A nanobody against a DUF6957 domain-containing protein

How can a binder cover greasy side chains without stranding the charges beside them? This site on a DUF6957 domain-containing protein poses that problem, mixing acidic and hydrophobic residues across helices and loops.

Target sequence: MSDIHEQVAELFRLDGARIPGFNGDEAKAEAEAILSCRGRRYCVVRDWIIVDVDVPADYRVALTEEGLEPFVLYAEDRVLHSGGTWRKRGYVRTTFSTSKPEPHVFRTRDMTFVLMGQGCRKTASLEVVMAIANRRLV

Starting nanobody: EVQLVESGGGLVQPGGSLRLSCAASGFTVSSYIMSWVRQAPGKGLEWIGRILRSGIVFYNPSLKSLVTISRDNSKNTLYLQMNSLRAEDTATYYCARIDFAKSLRMYWGQGTTVTVSS

Modelled complex:
């Protein structure tokens, strides 16, 4: 079994099952984000990975109590967001989702993401996900 | 600013008991999921248990018979009661705040050291 650093590196490799996302240009993706966000903030991303988080049973109860599901989203290319400000290439690292994955849409409590192009779906342990979020790889 | 301060550690004989405290400031303890974790010398972190916002408590199954987690919301303090202590329970004990919905960031205290020795 590889150490935590290797597990993080493996998670971000483009070697998971490929799945389709939103098929359209950036203008169409933003329109979809506006429709899907239900008045909340939105973001459009490329080079995305949906992570099924393997959580212990107590965490599962905790997530359910908070209205959350054991999925997170990573993306290397933040295309645009509801603030309207163009940004250079930026990373996206989300919290747990509020729903099971939908076609081309990923939802957190504060943000709706439209997932452009193809991406990956992977599984990771809670330990790995928490390490990424807290920047504590050891 | 968020702060967590653990206290109550020290030297205890095998078979003894000890209660650790975690005084929180900058946030309300009952508004977050709170955890106790420990780190024995030369070892990785081991979670002990977790108290949910609802007050439901989950324990590491290997430690469940030895520990009790509680909180006193009037004092904004989290507690860890430990019983039947053994040498293998020698560790630094930390409390942590978890927010699943916003950031997945964990806030840690400085820890309090428990030594179980004859």
């Amino acid at each position: 079994m590889s150490d935590i650093h290797e597990q993080v590196a493996e998670l971000f490799r483009l070697d998971g099952a490929r799945i389709p996302g939103f098929n359209g240009d950036e203008a169409k993706a933003e329109a979809e984000a506006i429709l899907s966000c239900r008045g909340r903030r939105y973001c459009v991303v490329r080079d995305w990975i949906i992570v099924d988080v393997d959580v212990p049973a107590d965490y599962r109860v905790a997530l359910t109590e908070e209205g959350l599901e054991p999925f997170v989203l990573y993306a290397e290319d933040r295309v645009l967001h509801s603030g309207g400000t163009w940004r250079k290439r930026g990373y996206v690292r989300t919290t747990f989702s509020t729903s099971k994955p939908e076609p081309h849409v990923f939802r957190t409590r504060d943000m709706t993401f439209v997932l452009m192009g193809q991406g990956c779906r992977k599984t990771a342990s809670l330990e790995v996900v928490m390490a990424i979020a807290n920047r504590r790889l050891v | 600013e968020v702060q967590l301060v653990e206290s109550g550690g020290g030297l205890v004989q095998p078979g003894g008991s000890l209660r650790l405290s975690c005084a929180a400031s900058g946030f309300t303890v009952s508004s977050y999921i709170m955890s106790w974790v420990r780190q024995a010398p030369g070892k990785g972190l081991e979670w002990i248990g977790r108290i949910l916002r609802s007050g439901i408590v989950f324990y590491n199954p290997s430690l469940k018979s030895l520990v009790t987690i509680s909180r006193d919301n009037s004092k904004n303090t989290l507690y860890l009661q430990m019983n039947s202590l053994r040498a293998e329970d020698t560790a630094t004990y930390y409390c942590a705040r978890i927010d699943f919905a916003k950031s997945l960031r964990m806030y840690w205290g400085q820890g309090t050291t428990v030594t179980v020795s004859s």

All structures, and all verdicts on whether binding rises, falls or holds, are computed rather than measured. Numbering is sequential along each chain, not by an antibody scheme. Each round is compared with the parent sequence, the best design so far.

Round 1. Is p.Leu52Lys something I'd regret ordering, binding-wise?

Prediction: Probably; binding gets worse. In the binder's CDR2 loop, Leu52 rests against target Val61, Ala62 and Glu65. Lysine might pair with the glutamate, but plausibly suits the nonpolar neighbours poorly. The variant has no reliable pose to check this against.

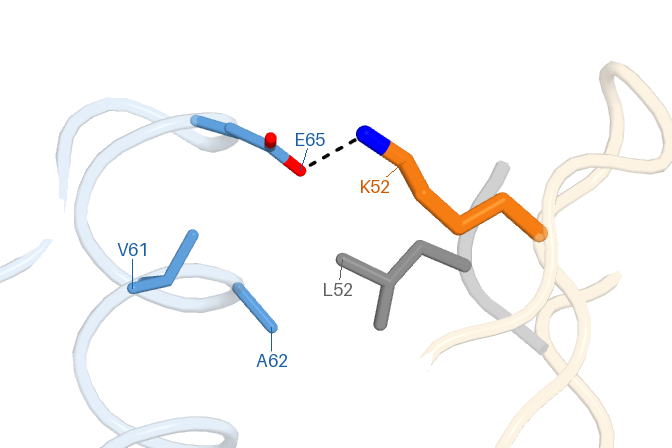
Binder p.Leu52Lys, old side chain gray and new orange, with target Val61, Ala62 and Glu65 in blue. These views use one predicted model apiece and draw its polar contacts as dashes; only those that persist from model to model count as bonds in the text.

Round 2. How does p.Phe58Met/p.Leu104Met affect recognition of the target?

Prediction: Recognition looks essentially the same, and the parent sequence stays. Binder position 58 keeps target Asp58 but loses Val61. In CDR3, position 104 trades target Met130 and a backbone hydrogen bond to Asn134 for contact with Val72, while binder Ile33 gains target Glu66. Gains and losses may cancel.

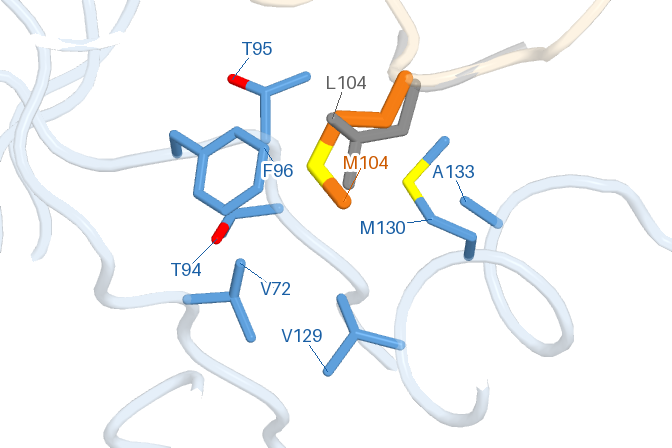
Binder p.Leu104Met with target Val72, Thr95, Phe96, Met130 and Ala133.

Round 3. Would p.Phe58Trp/p.Ser103Lys tighten or loosen the grip?

Prediction: Loosen it. Binder Phe58 lies against target Asp58 and Val61, while binder Ser103 grazes target Thr95 and Ala133. The larger ring or the added charge could be responsible, but the variant cannot be placed with confidence.

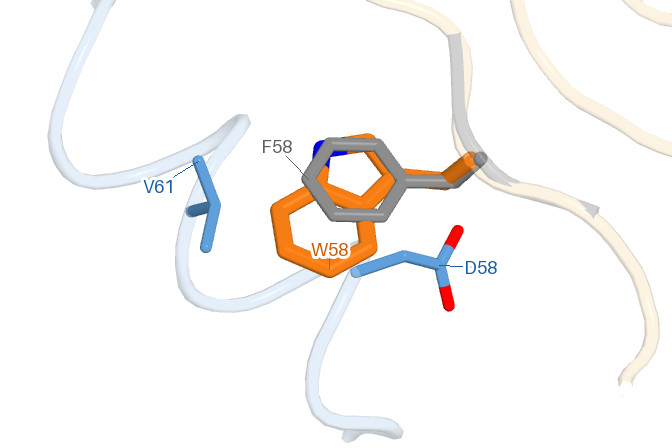
Binder p.Phe58Trp, overlaid on the parent pose, with target Asp58 and Val61.

Round 4. What would you expect p.Arg50Gly/p.Leu52Tyr to do to binding strength, if anything?

Prediction: Probably weaken it. Arg50, in CDR2, forms a salt bridge with target Asp58 and both touches and hydrogen-bonds to Tyr59. Glycine has no side chain to do this, and tyrosine may crowd binder position 52. With the new pose uncertain, both explanations are inferences.

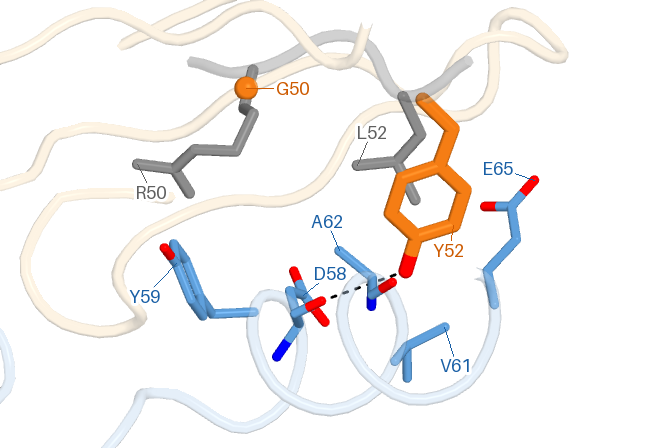
Binder p.Arg50Gly/p.Leu52Tyr with target Asp58, Tyr59, Val61, Ala62 and Glu65.

Round 5. What's p.Phe100Gly likely to do to binding?

Prediction: Likely diminish it. Phe100, in CDR3, covers a hydrophobic patch formed by target Tyr59, Ala62, Leu63 and Phe96. No dependable pose emerges, but glycine presumably leaves the patch bare and the loop floppier.

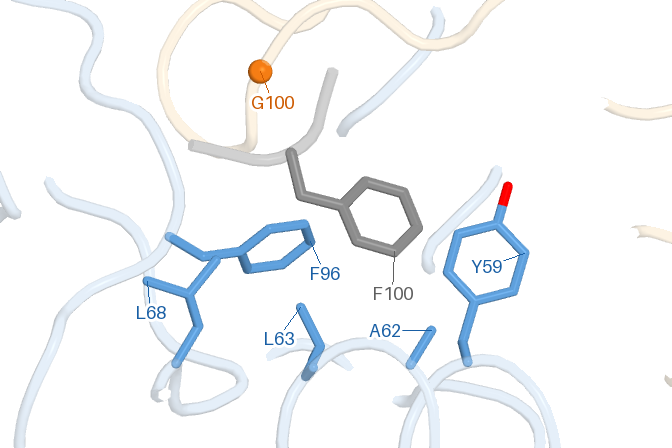
Binder p.Phe100Gly, overlaid on the parent pose, with target Tyr59, Ala62, Leu63 and Phe96.

Round 6. Would I regret ordering p.Lys102Tyr?

Prediction: No, it improves binding. Lys102, in CDR3, only brushes target Thr95, whereas tyrosine settles against target Arg109. An aromatic face is a good partner for arginine, and removing a positive charge near it may also help. Tyr102 is carried forward.

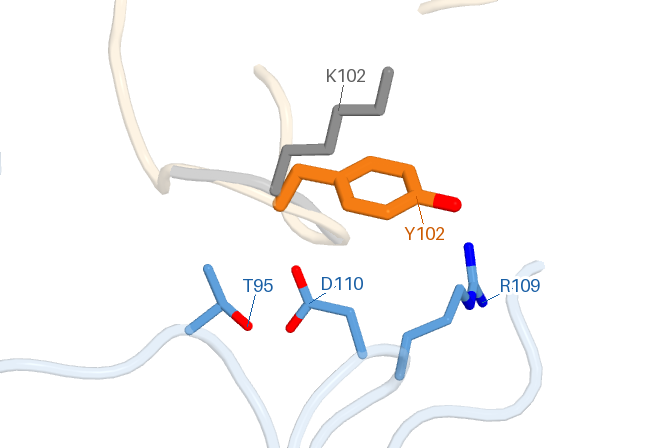
Binder p.Lys102Tyr with target Thr95, Arg109 and Asp110.

Round 7. Could you help me understand the effect of p.Arg50Ser/p.Leu52Asp on recognition?

Prediction: Recognition suffers greatly. The variant's placement is unresolved, but serine cannot reproduce the salt bridge to target Asp58, and aspartate replaces the leucine covering target Val61 and Ala62. Both substitutions make the binder more negative opposite an acidic helix, which probably hurts.

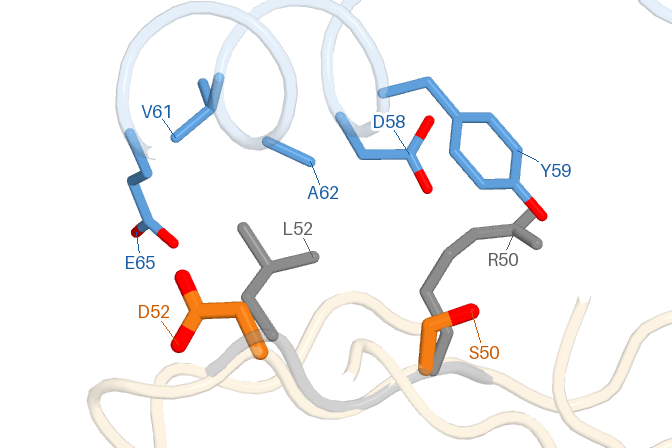
Binder p.Arg50Ser/p.Leu52Asp, overlaid on the parent pose, with target Asp58, Tyr59, Val61, Ala62 and Glu65.

Round 8. Would p.Phe100Leu/p.Ser103Thr tighten or loosen the grip?

Prediction: Tighten it. Leucine meets the same target residues as phenylalanine: Tyr59, Ala62, Leu63 and Phe96. Threonine, like serine, hardly reaches target Thr95, and binder Ile33 eases away from target Ala62. These contacts do not explain the gain, and neither substitution can be credited alone. Both join the parent sequence.

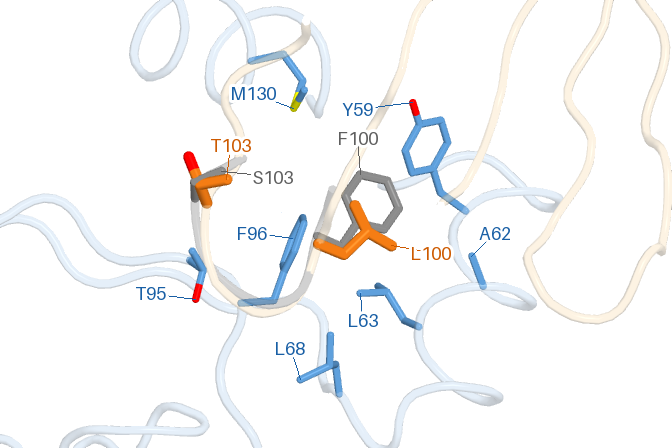
Binder p.Phe100Leu/p.Ser103Thr with target Tyr59, Ala62, Leu63, Thr95 and Phe96.

Round 9. What should I expect p.Ile33His/p.Leu100Val to do to binding strength?

Prediction: Probably weaken it sharply. In CDR1, histidine turns glancing contact into packing against target Ala62 and Glu65 and a hydrogen bond to Glu66. The shorter valine gains target Glu66 but loses Tyr59 and Phe96. Binder Ala101 and Leu104 also lose their hold on target Thr95, as does Tyr102 on target Arg109. New contacts with target Val138 apparently cannot compensate for a disturbed CDR3.

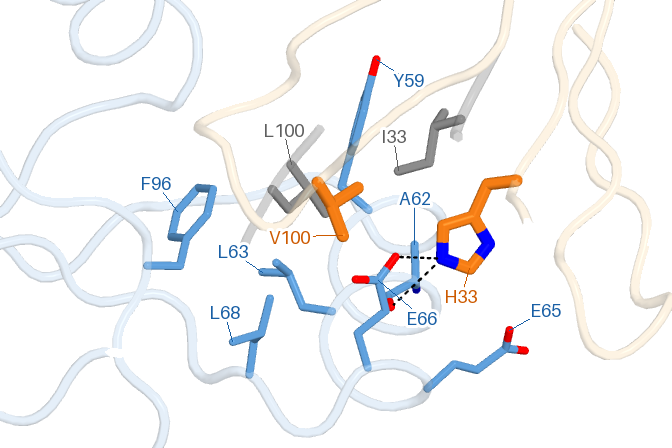
Binder p.Ile33His/p.Leu100Val with target Tyr59, Ala62, Glu65, Glu66 and Phe96.

Round 10. What's p.Arg50Ile/p.Ile56Glu likely to do to binding?

Prediction: Likely diminish it severely. Isoleucine cannot make arginine's polar bonds to target Asp58 and Tyr59. Binder Ile56 skims target Val61 and Glu65, so glutamate there risks repulsion. No trustworthy pose is available to test either idea.

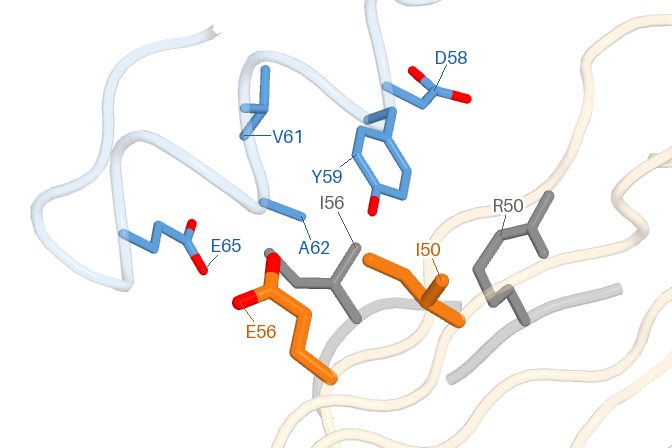
Binder p.Arg50Ile/p.Ile56Glu with target Asp58, Tyr59, Val61 and Glu65.

Round 11. Is p.Phe58Tyr an order I'd regret?

Prediction: Probably; binding gets much worse. The substitution adds only a hydroxyl to the ring lying against target Asp58 and Val61. That group might be crowded or cut off from water, but without a credible pose the size of the loss is unexplained.

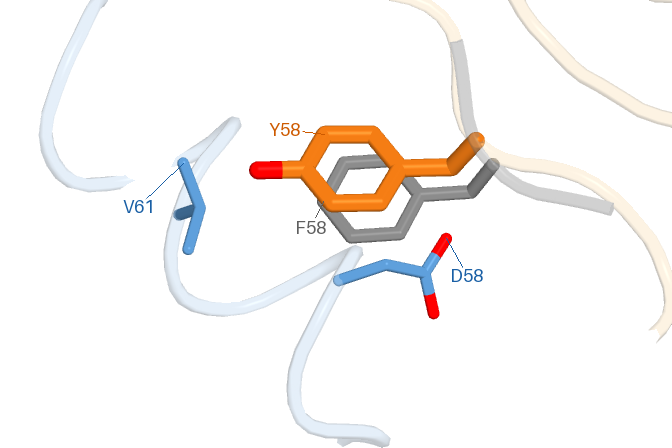
Binder p.Phe58Tyr with target Asp58 and Val61.

Round 12. What effect does p.Met106Ile have on how well the binder recognises the target?

Prediction: Recognition improves. Both residues at this CDR3 position touch target Met130 and Asn134, with a backbone hydrogen bond to the latter, and binder Ala101 loses contact with target Arg109. The contacts offer no explanation, though the stiffer, branched isoleucine may steady the loop. Ile106 is kept.

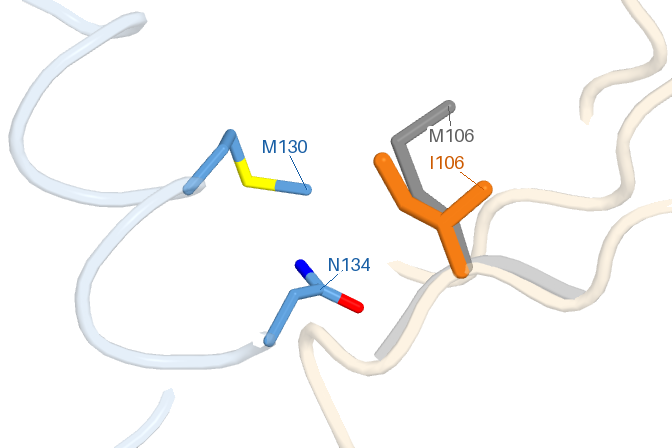
Binder p.Met106Ile with target Met130 and Asn134.

Round 13. Would p.Ser54Ile tighten or loosen the hold on the target?

Prediction: Loosen it. Ser54, in CDR2, hydrogen-bonds to target Glu65, while isoleucine merely leans on it. The carboxylate probably prefers a hydroxyl partner to a hydrocarbon.

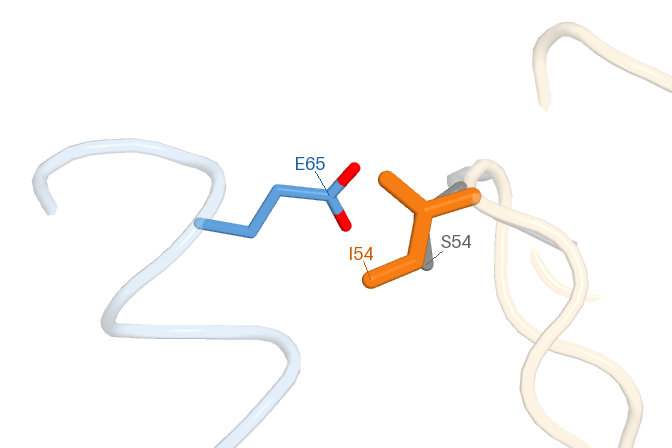
Binder p.Ser54Ile with target Glu65.

Round 14. What, if anything, would p.Ile33Met/p.Leu100Phe do to binding strength?

Prediction: Probably weaken it. Methionine sits more firmly on target Ala62 than isoleucine does, and phenylalanine covers the same patch as leucine. Binder Leu52 and Ala101 regain target Glu65 and Arg109 respectively, and binder Asp99 escapes the like charge of target Glu66. These changes look helpful, so they leave the loss unexplained. The result fits a preference for Leu100 without isolating it.

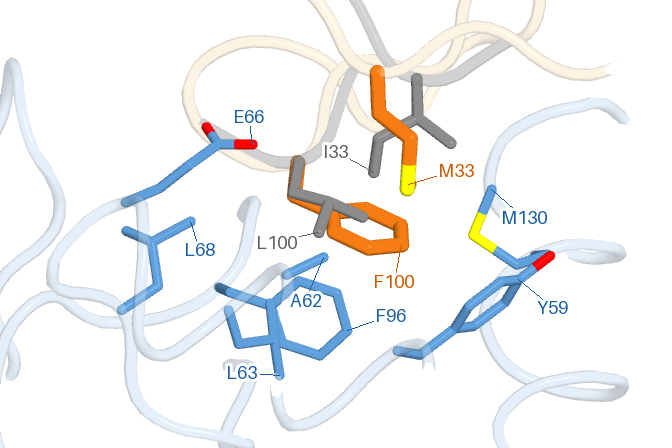
Binder p.Ile33Met/p.Leu100Phe with target Tyr59, Ala62, Leu63, Glu66 and Phe96.

Round 15. What's p.Ile98Pro likely to do to binding?

Prediction: Likely diminish it greatly. Ile98, at the base of CDR3, scarcely meets target Tyr59, and proline makes no lasting contact. Binder Ala101 loses its backbone hydrogen bond to target Thr95, although binder Ile33 and Leu45 gain contacts. Proline restricts the backbone and lacks an amide hydrogen, so it may reshape the loop.

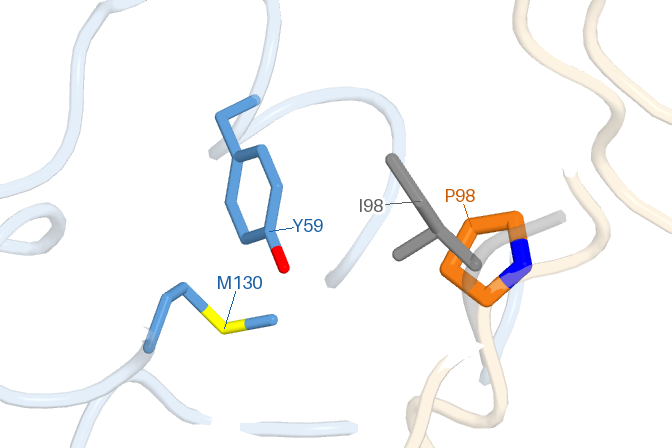
Binder p.Ile98Pro with target Tyr59 and Met130.

Round 16. Binding-wise, would I regret ordering p.Arg50Val?

Prediction: Probably; binding gets far worse. Short, nonpolar valine can supply neither the salt bridge to target Asp58 nor the hydrogen bond to Tyr59. Its pose is uncertain, but this lone substitution suggests that arginine matters in itself, consistent with the paired substitutions to glycine, serine and isoleucine.

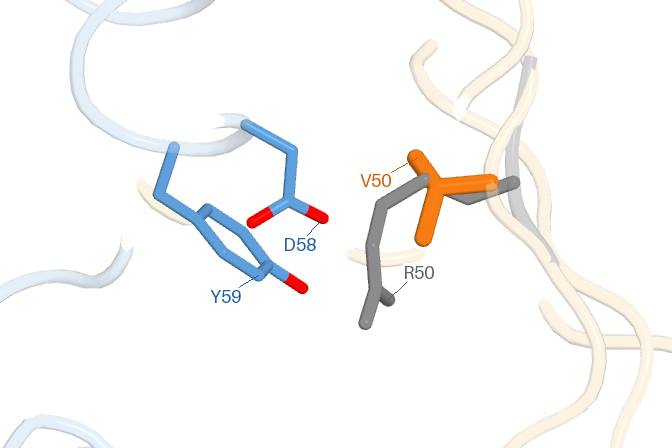
Binder p.Arg50Val, overlaid on the parent pose, with target Asp58 and Tyr59.

The best design of the series carries p.Phe100Leu/p.Lys102Tyr/p.Ser103Thr/p.Met106Ile. It is predicted to bind far better than the starting nanobody, with moderate confidence in its modelled interface.

Final sequence: EVQLVESGGGLVQPGGSLRLSCAASGFTVSSYIMSWVRQAPGKGLEWIGRILRSGIVFYNPSLKSLVTISRDNSKNTLYLQMNSLRAEDTATYYCARIDLAYTLRIYWGQGTTVTVSS

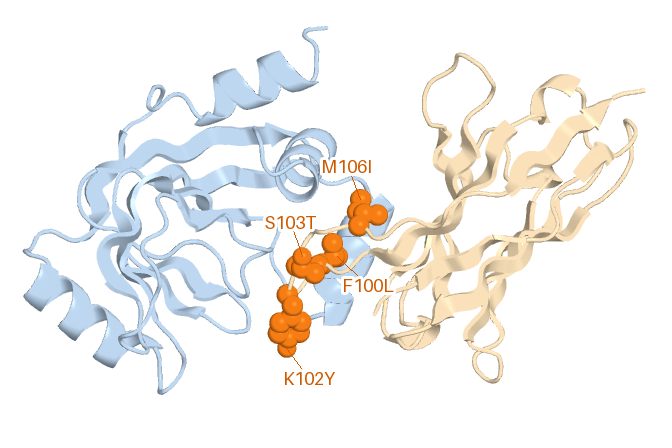
The final complex, target pale blue and binder pale orange, with side chains that differ from the start as orange spheres.

Along the target's acidic helix, the predictions favor a CDR2 with polar partners: binder Arg50 for target Asp58 and Tyr59, and binder Ser54 for target Glu65. Binder Arg53 forms a salt bridge with target Glu66, though it is never varied. Nonpolar Leu52 and Phe58 in the same loop cover target Val61.

In CDR3, they favor hydrophobic side chains: Leu100, alongside Thr103, for the target patch around Tyr59 and Phe96, Leu104 for target Phe96, Met130 and Ala133, and Ile106 for target Met130 and Asn134. Aromatic Tyr102 faces target Arg109, and backbone hydrogen bonds tie the loop to target Thr95 and Asn134.

The predictions argue against replacing binder Arg50, and against charge at binder position 52, isoleucine at 54, a larger ring at 58, proline at 98 or a side chain smaller than leucine at 100, although some of this evidence comes from paired substitutions.